Minibinder design against a bacterial metal-sulfur cluster biosynthetic enzyme

Target sequence: MNQVESRAWDALRNVYDPELAIDIVALGLVYAVRDEGDEVVLEITLTTPGCPVAETIPEDARAAVAEAVGPDKQVRVEIVWDPPWTPDLMEPEAAEALGFG

Starting binder sequence: SPAAEKRELEDVFMALLEVLKHARYMSKAEVVRSLRRIRDEVTLREVRRIVDEAIRRVERAGSVEEIKEAIREALFRVYAEILRVKKR

This is the structural model for those sequences.
């Protein structure tokens, strides 16, 4: 329990921050994935509030999860600001994978 | 203090990230000016060195991509410092 949520989490690993080139799960931007029956709700934050006009992450996340969970589920993204994102939320291996140095 | 050091590192990280996220909408001069404002508030010598190197790279950059790469490297070096302090 729950396979829908597991597929959604896996799909979100294919969604990247275009500036950092880190997937949004490793970056710590995904706060929750909830299967609520007919709907899967994604609680996602952003690294910088009030930032770029053309932020692509919410729609990229919605689309990736929709493909993974199938046509019988609606996918809704909630942008959440509490708690504010900090770099402490990143998986430590993510920064190393980007090749310091 | 370690708490003050961690706070400064996180503040610098967030400020650099804001510059990175806006870089394609900024001139080179605006990027340099923003990085200098960050540098002017830094008290940690290693972090000041990281930001100074980013400024020099941006000044010599020939494209937005090179500007973003300079800032991204500074971000990752500051992040490495955050991890070092956190493990203590």
């Amino acid at each position: 329990m729950n396979q829908v949520e597991s597929r959604a989490w896996d799909a979100l690993r294919n969604v990247y921050d275009p500036e950092l080139a880190i997937d949004i799960v490793a970056l710590g931007l995904v706060y929750a994935v909830r299967d609520e029956g007919d709907e899967v709700v994604l609680e996602i934050t952003l690294t910088t509030p009030g930032c770029p006009v053309a932020e692509t992450i919410p729609e990229d996340a919605r689309a990736a999860v929709a493909e993974a969970v199938g046509p019988d589920k609606q996918v809704r993204v909630e942008i959440v600001w509490d708690p504010p994102w900090t770099p402490d939320l990143m998986e430590p291996e993510a920064a190393e994978a980007l090749g310091f140095g | 203090s370690p708490a003050a050091e961690k706070r400064e590192l996180e503040d610098v990280f967030m400020a650099l990230l804001e510059v990175l996220k806006h870089a394609r909408y900024m001139s080179k001069a605006e990027v340099v000016r923003s990085l200098r404002r960050i540098r002017d508030e830094v008290t940690l010598r290693e972090v000041r060195r990281i930001v100074d190197e980013a400024i020099r790279r941006v000044e010599r950059a020939g494209s937005v991509e090179e500007i973003k790469e300079a800032i991204r490297e500074a971000l990752f070096r500051v992040y490495a410092e955050i991890l070092r302090v956190k493990k203590r």

All structures and binding effects described here were computed, not measured.

The first mutant was L17F, in helix 1 of the binder, where leucine lay against target L20, T47 and W85. It was predicted to bind far more weakly than the starting design, which remained the baseline. The mutant could not be placed reliably on the target, perhaps because the site is too closely fitted to leucine to take a ring.

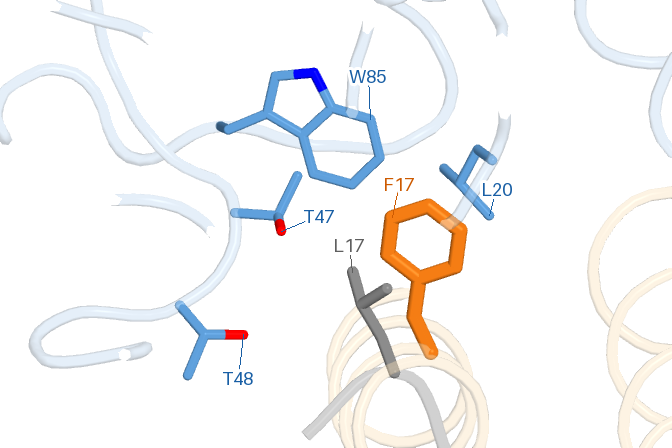
L17F beside target L20, T47, T48 and W85, with the old side chain in gray, the new one in orange and target residues in blue. Dashes in these pictures mark polar contacts in a single prediction; a bond that most other predictions lack is treated as absent in the text.

K21I replaced a helix 1 lysine that formed a salt bridge with target D17 and touched E19 and C51. Predicted binding was essentially unchanged, and the baseline stayed. Isoleucine kept only the C51 contact. Elsewhere, binder L17 lost target W85, while binder Y79 gained a hydrogen bond to the target's M90 backbone. The salt bridge appeared dispensable.

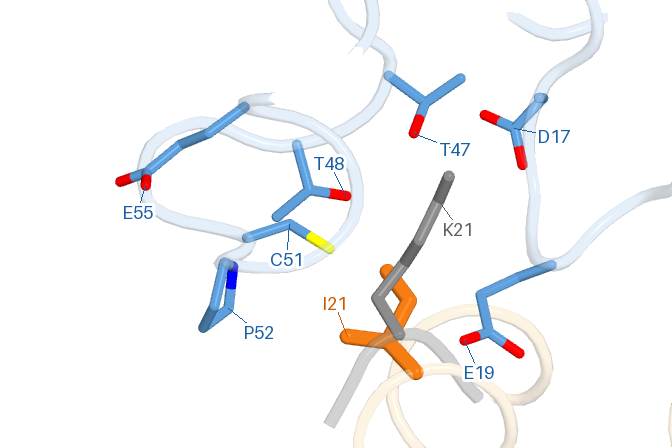
K21I with target D17, E19, T47, C51 and nearby residues.

L17P put proline in place of the leucine touching target L20, T47 and W85. The predicted effect was strongly negative, and no dependable binding arrangement emerged. Proline lacks a backbone amide hydrogen and tends to kink helices, so it may have distorted helix 1 as well as removing leucine's nonpolar bulk.

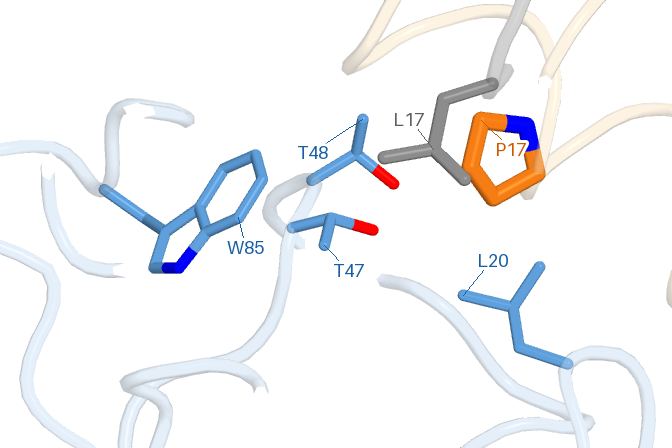
L17P with target L20, T47, T48 and W85.

L20M changed the binder's own L20, a helix 1 residue resting against target E19. This mutant came out behind in the prediction. Methionine still touched E19 and binder K86 gained a salt bridge with target D88, but binder L17 lost target W85. The longer, more flexible chain may have shifted the neighboring packing.

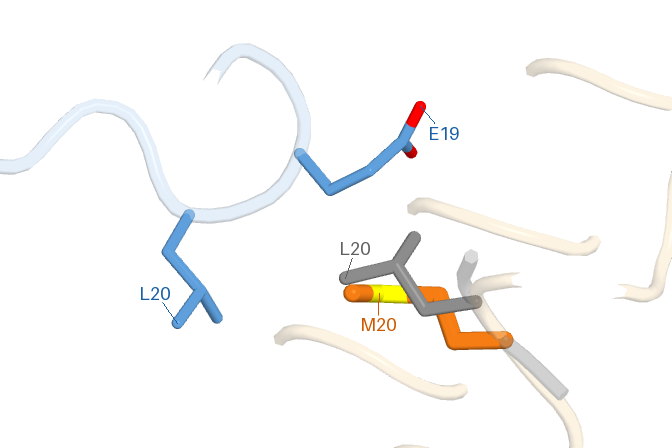
L20M with target E19 and L20.

In helix 4, K68R exchanged a lysine that both lay along target E19 and formed a salt bridge with it. The change was predicted to impair binding. Arginine preserved the salt bridge without the close packing, and binder K21 lost target C51. Positive charge alone was apparently not enough, and lysine's slimmer shape may fit better.

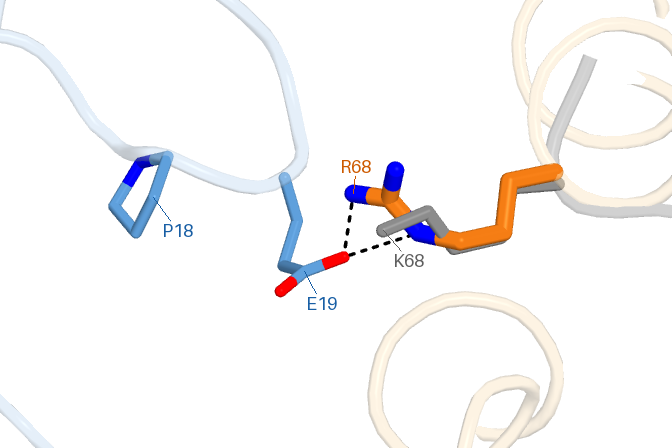
K68R with target P18 and E19.

M14Y substituted tyrosine for the helix 1 methionine in contact with target W85. It was predicted to destabilize the complex severely, and the binder's position became uncertain. Methionine can bend around a tryptophan, whereas a rigid, bulky phenol may have found no room there.

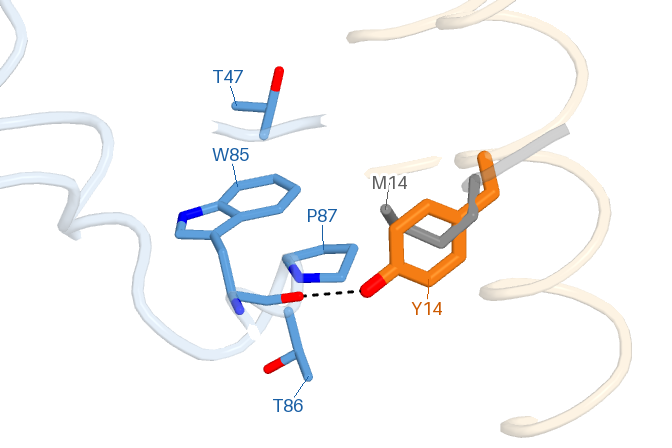
M14Y with target T47, W85, T86 and P87.

F13I altered the adjacent helix 1 residue, whose ring sat against target W85 and P87. The mutant fell far behind in the prediction and yielded no trustworthy model of the complex. Flat aromatic faces pack well against tryptophan and proline, and the shorter, branched isoleucine probably could not supply that surface.

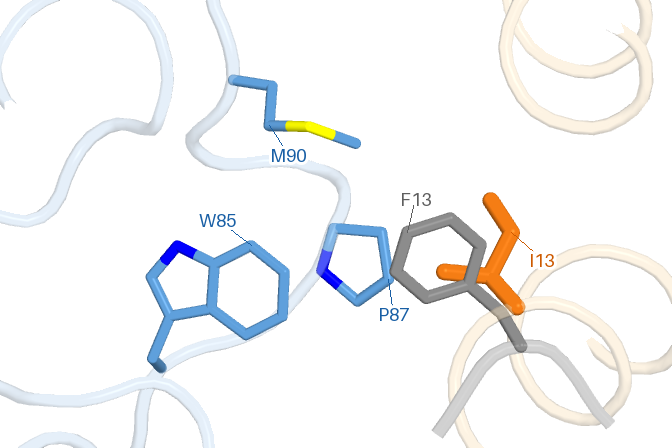
F13I with target W85, P87 and M90.

K68E reversed the charge of the lysine paired with target E19. Weaker binding was predicted. Glutamate made no lasting target contact and binder L20 also lost E19, although binder F13 gained target M90 and L98, and binder K21 hydrogen-bonded to target T47. Repulsion from E19 likely moved the binder into a less favorable position.

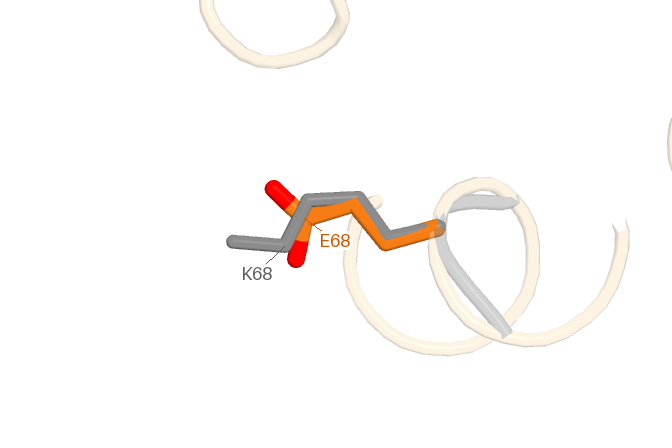
K68E, with the old binder laid onto the new pose and no target residue close enough to be drawn.

I82V shortened a helix 4 isoleucine that only grazed target P87 and D88. The predicted effect was negative. Valine had no persistent contact with the target, while binder Y79 gained a hydrogen bond to the target's M90 backbone. These small differences did not clearly explain the result.

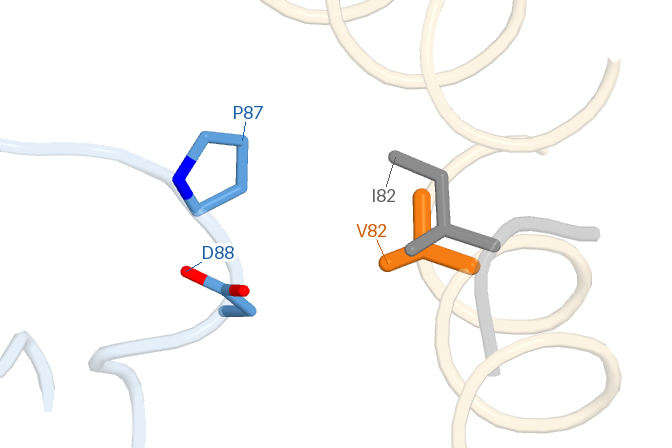
I82V with target P87 and D88.

Y79F removed the hydroxyl from a helix 4 tyrosine nestled against target P87, M90 and A95. This mutant was predicted to bind more tightly and became the baseline. Phenylalanine held those contacts and added target P92. The patch is largely nonpolar, so a plain ring probably settled into it without the cost of stripping water from a hydroxyl.

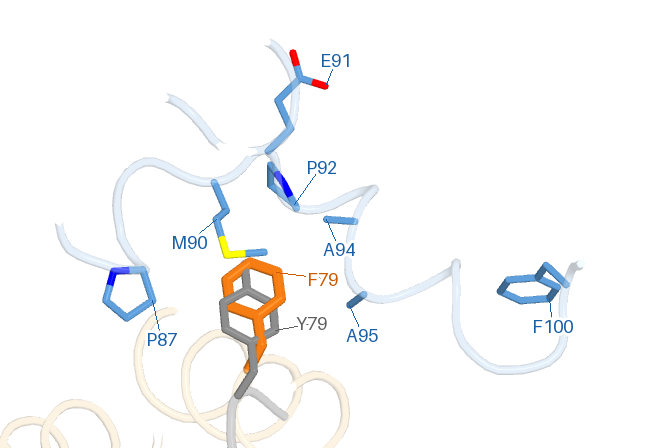
Y79F with target P87, M90, P92, A95 and nearby residues.

On the Y79F baseline, I82A cut back an isoleucine that now rested on target P87. The prediction showed no appreciable difference, and the change was not kept. Alanine lost touch with the target and binder F79 lost P87, but binder E10 and M14 both reached that proline, possibly compensating. With valine having fared worse on the earlier baseline, size gave no simple rule here.

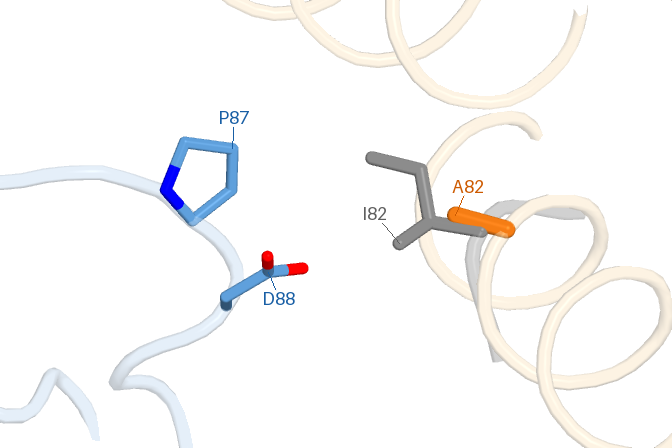
I82A with target P87 and D88.

F79V replaced the ring that covered target P87, M90, P92 and A95. It was predicted to impair binding greatly. Valine retained M90 and A95 but reached neither proline, and binder M14 lost target W85. New contacts from binder I82 and L83 to target D88 did not make up for this. Spanning the patch seemed to require a large side chain.

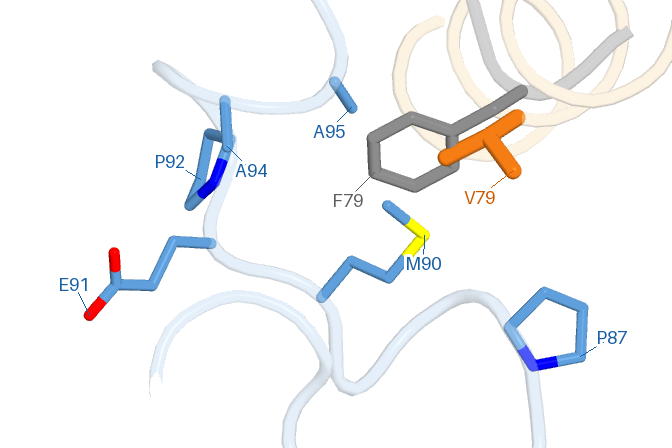
F79V with target P87, M90, P92, A95 and nearby residues.

K6L, near the start of helix 1, swapped out a lysine that formed a salt bridge with target D88. The mutant came out behind the baseline in the prediction. Leucine found no stable partner on the target, suggesting that the charge pair was useful and that a nonpolar chain had little to offer this acidic spot.

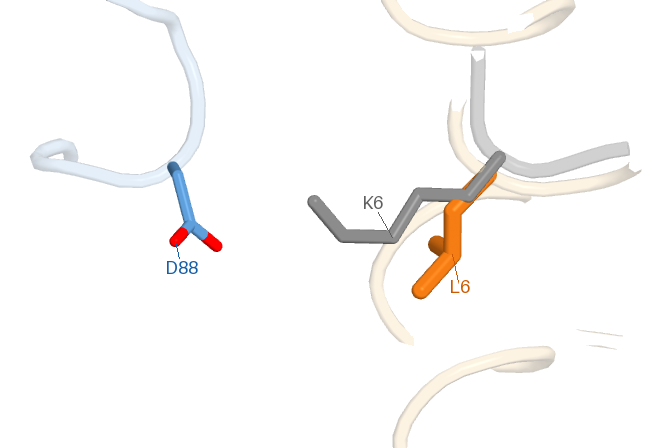
K6L with target D88.

L83W enlarged a helix 4 leucine that touched target P92. The change was predicted to destabilize the complex. Tryptophan also touched only P92, and binder K86 gained a hydrogen bond to the target's D88 backbone. The extra bulk brought position 83 no new partner, though the contacts left the loss itself unexplained.

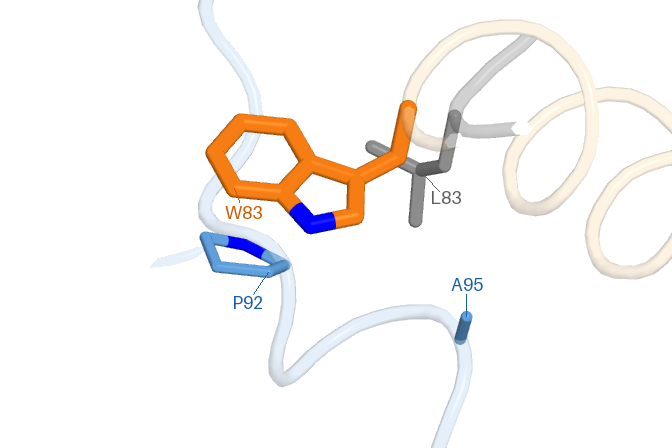
L83W with target P92 and A95.

F76V shrank a helix 4 phenylalanine that lay among target L20, I22, M90 and L98. Binding was predicted to weaken. Valine contacted only L98 and F100. Binder R72 lost target L20 and binder F79 lost P87, while binder E10 and M14 picked up P87 and F13 picked up M90. Valine was probably too small to fill this hydrophobic site, leaving the interface to rearrange.

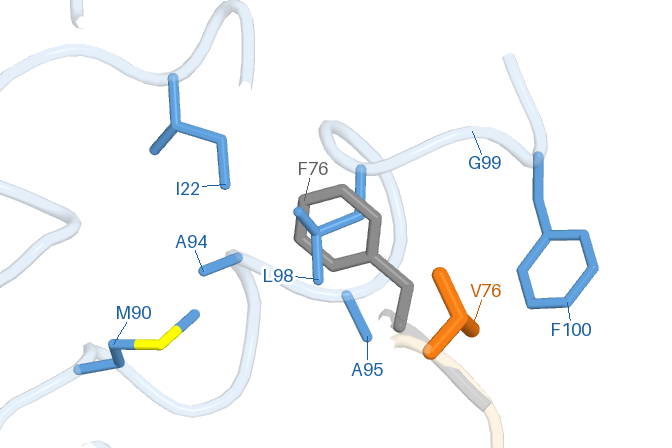
F76V with target I22, M90, L98, F100 and nearby residues.

F76E put an acid in place of the same ring, among target L20, I22, M90 and L98. Here the predicted effect was negative by a wide margin. Glutamate touched A95 and L98, and binder R72 left target L20 and formed a salt bridge with E19. Binder E10 and F13 again gained target P87 and M90, respectively. Placing a charge in nonpolar surroundings likely added to the cost of losing the ring.

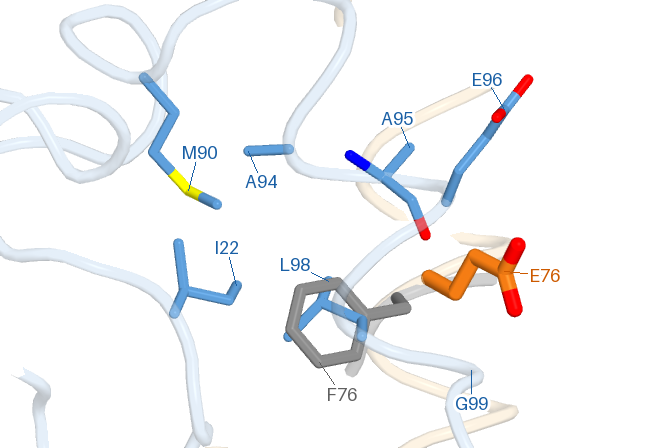
F76E with target I22, M90, A95, L98 and nearby residues.

L17Q introduced a polar amide where leucine, on this baseline, touched target L20 and T47. The mutant was predicted to bind much more weakly, and its placement on the target was unresolved. Glutamine is close to leucine in size and compatible with helices, so together with phenylalanine and proline it suggested that the site needs both nonpolar character and a leucine-like shape.

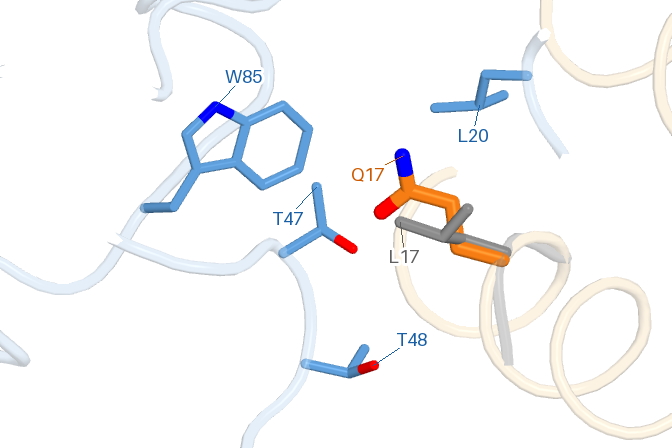
L17Q, laid onto the earlier design's pose, with target L20, T47, T48 and W85.

K21Y replaced a lysine that, on this baseline, only brushed target E19, T47 and T48. It came out ahead in the prediction and became the baseline. Tyrosine lay against target D17, E19 and C51 and hydrogen-bonded to D17 and T47, although binder F76 lost target L20. A ring with a polar tip probably suited these loops by offering both packing and hydrogen bonds, a combination isoleucine could not provide.

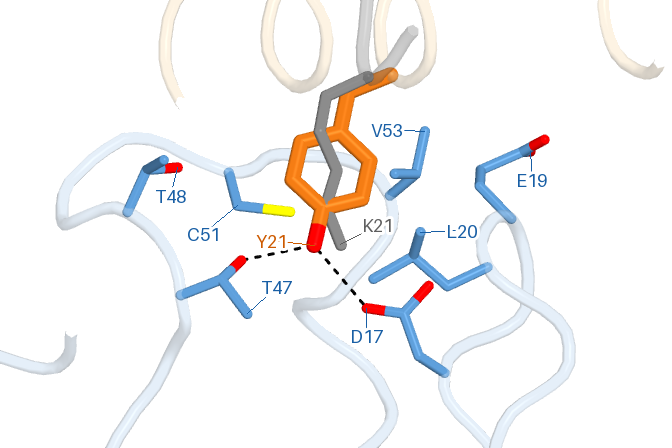
K21Y with target D17, E19, T47, C51 and nearby residues.

The best design carried Y79F and K21Y. It was predicted to bind far more tightly than the starting design, with a confidently modelled interface.

Final binder sequence: SPAAEKRELEDVFMALLEVLYHARYMSKAEVVRSLRRIRDEVTLREVRRIVDEAIRRVERAGSVEEIKEAIREALFRVFAEILRVKKR

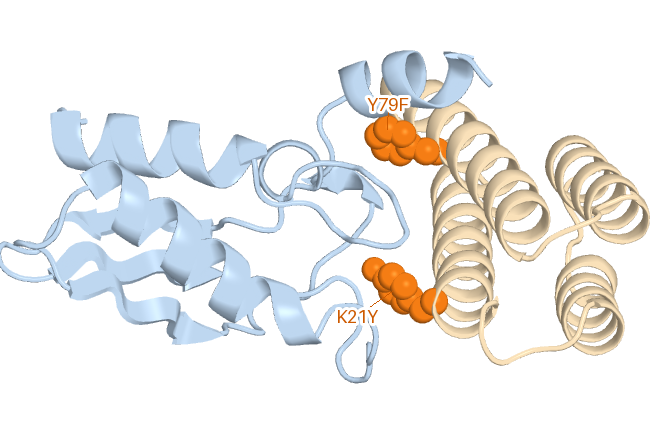
The final complex, with the target in pale blue, the binder in pale orange and the side chains that differ from the start as orange spheres.

For this target, the predictions favored a closely fitted hydrophobic core on binder helices 1 and 4. On helix 1, that meant an aromatic F13 against target W85, P87 and M90, a flexible M14 against W85, and L17 against L20 and T47. Every change tried at these positions, whether bulkier, smaller, polar or helix-breaking, was predicted to be very damaging. On helix 4, they favored large nonpolar rings, with F76 at target I22 and L98, and F79 across P87, M90, P92 and A95. Valine at either position, an acid at 76 and a hydroxyl at 79 were all disfavored.

Around that core, the predictions favored polar groups matched to the target: tyrosine at binder position 21 for hydrogen bonds to D17 and T47, lysine at 6 for D88, and lysine at 68 for E19, in preference to arginine or glutamate. Leucine was preferred over the larger residues tried at binder positions 20 and 83, while position 82 showed no consistent preference.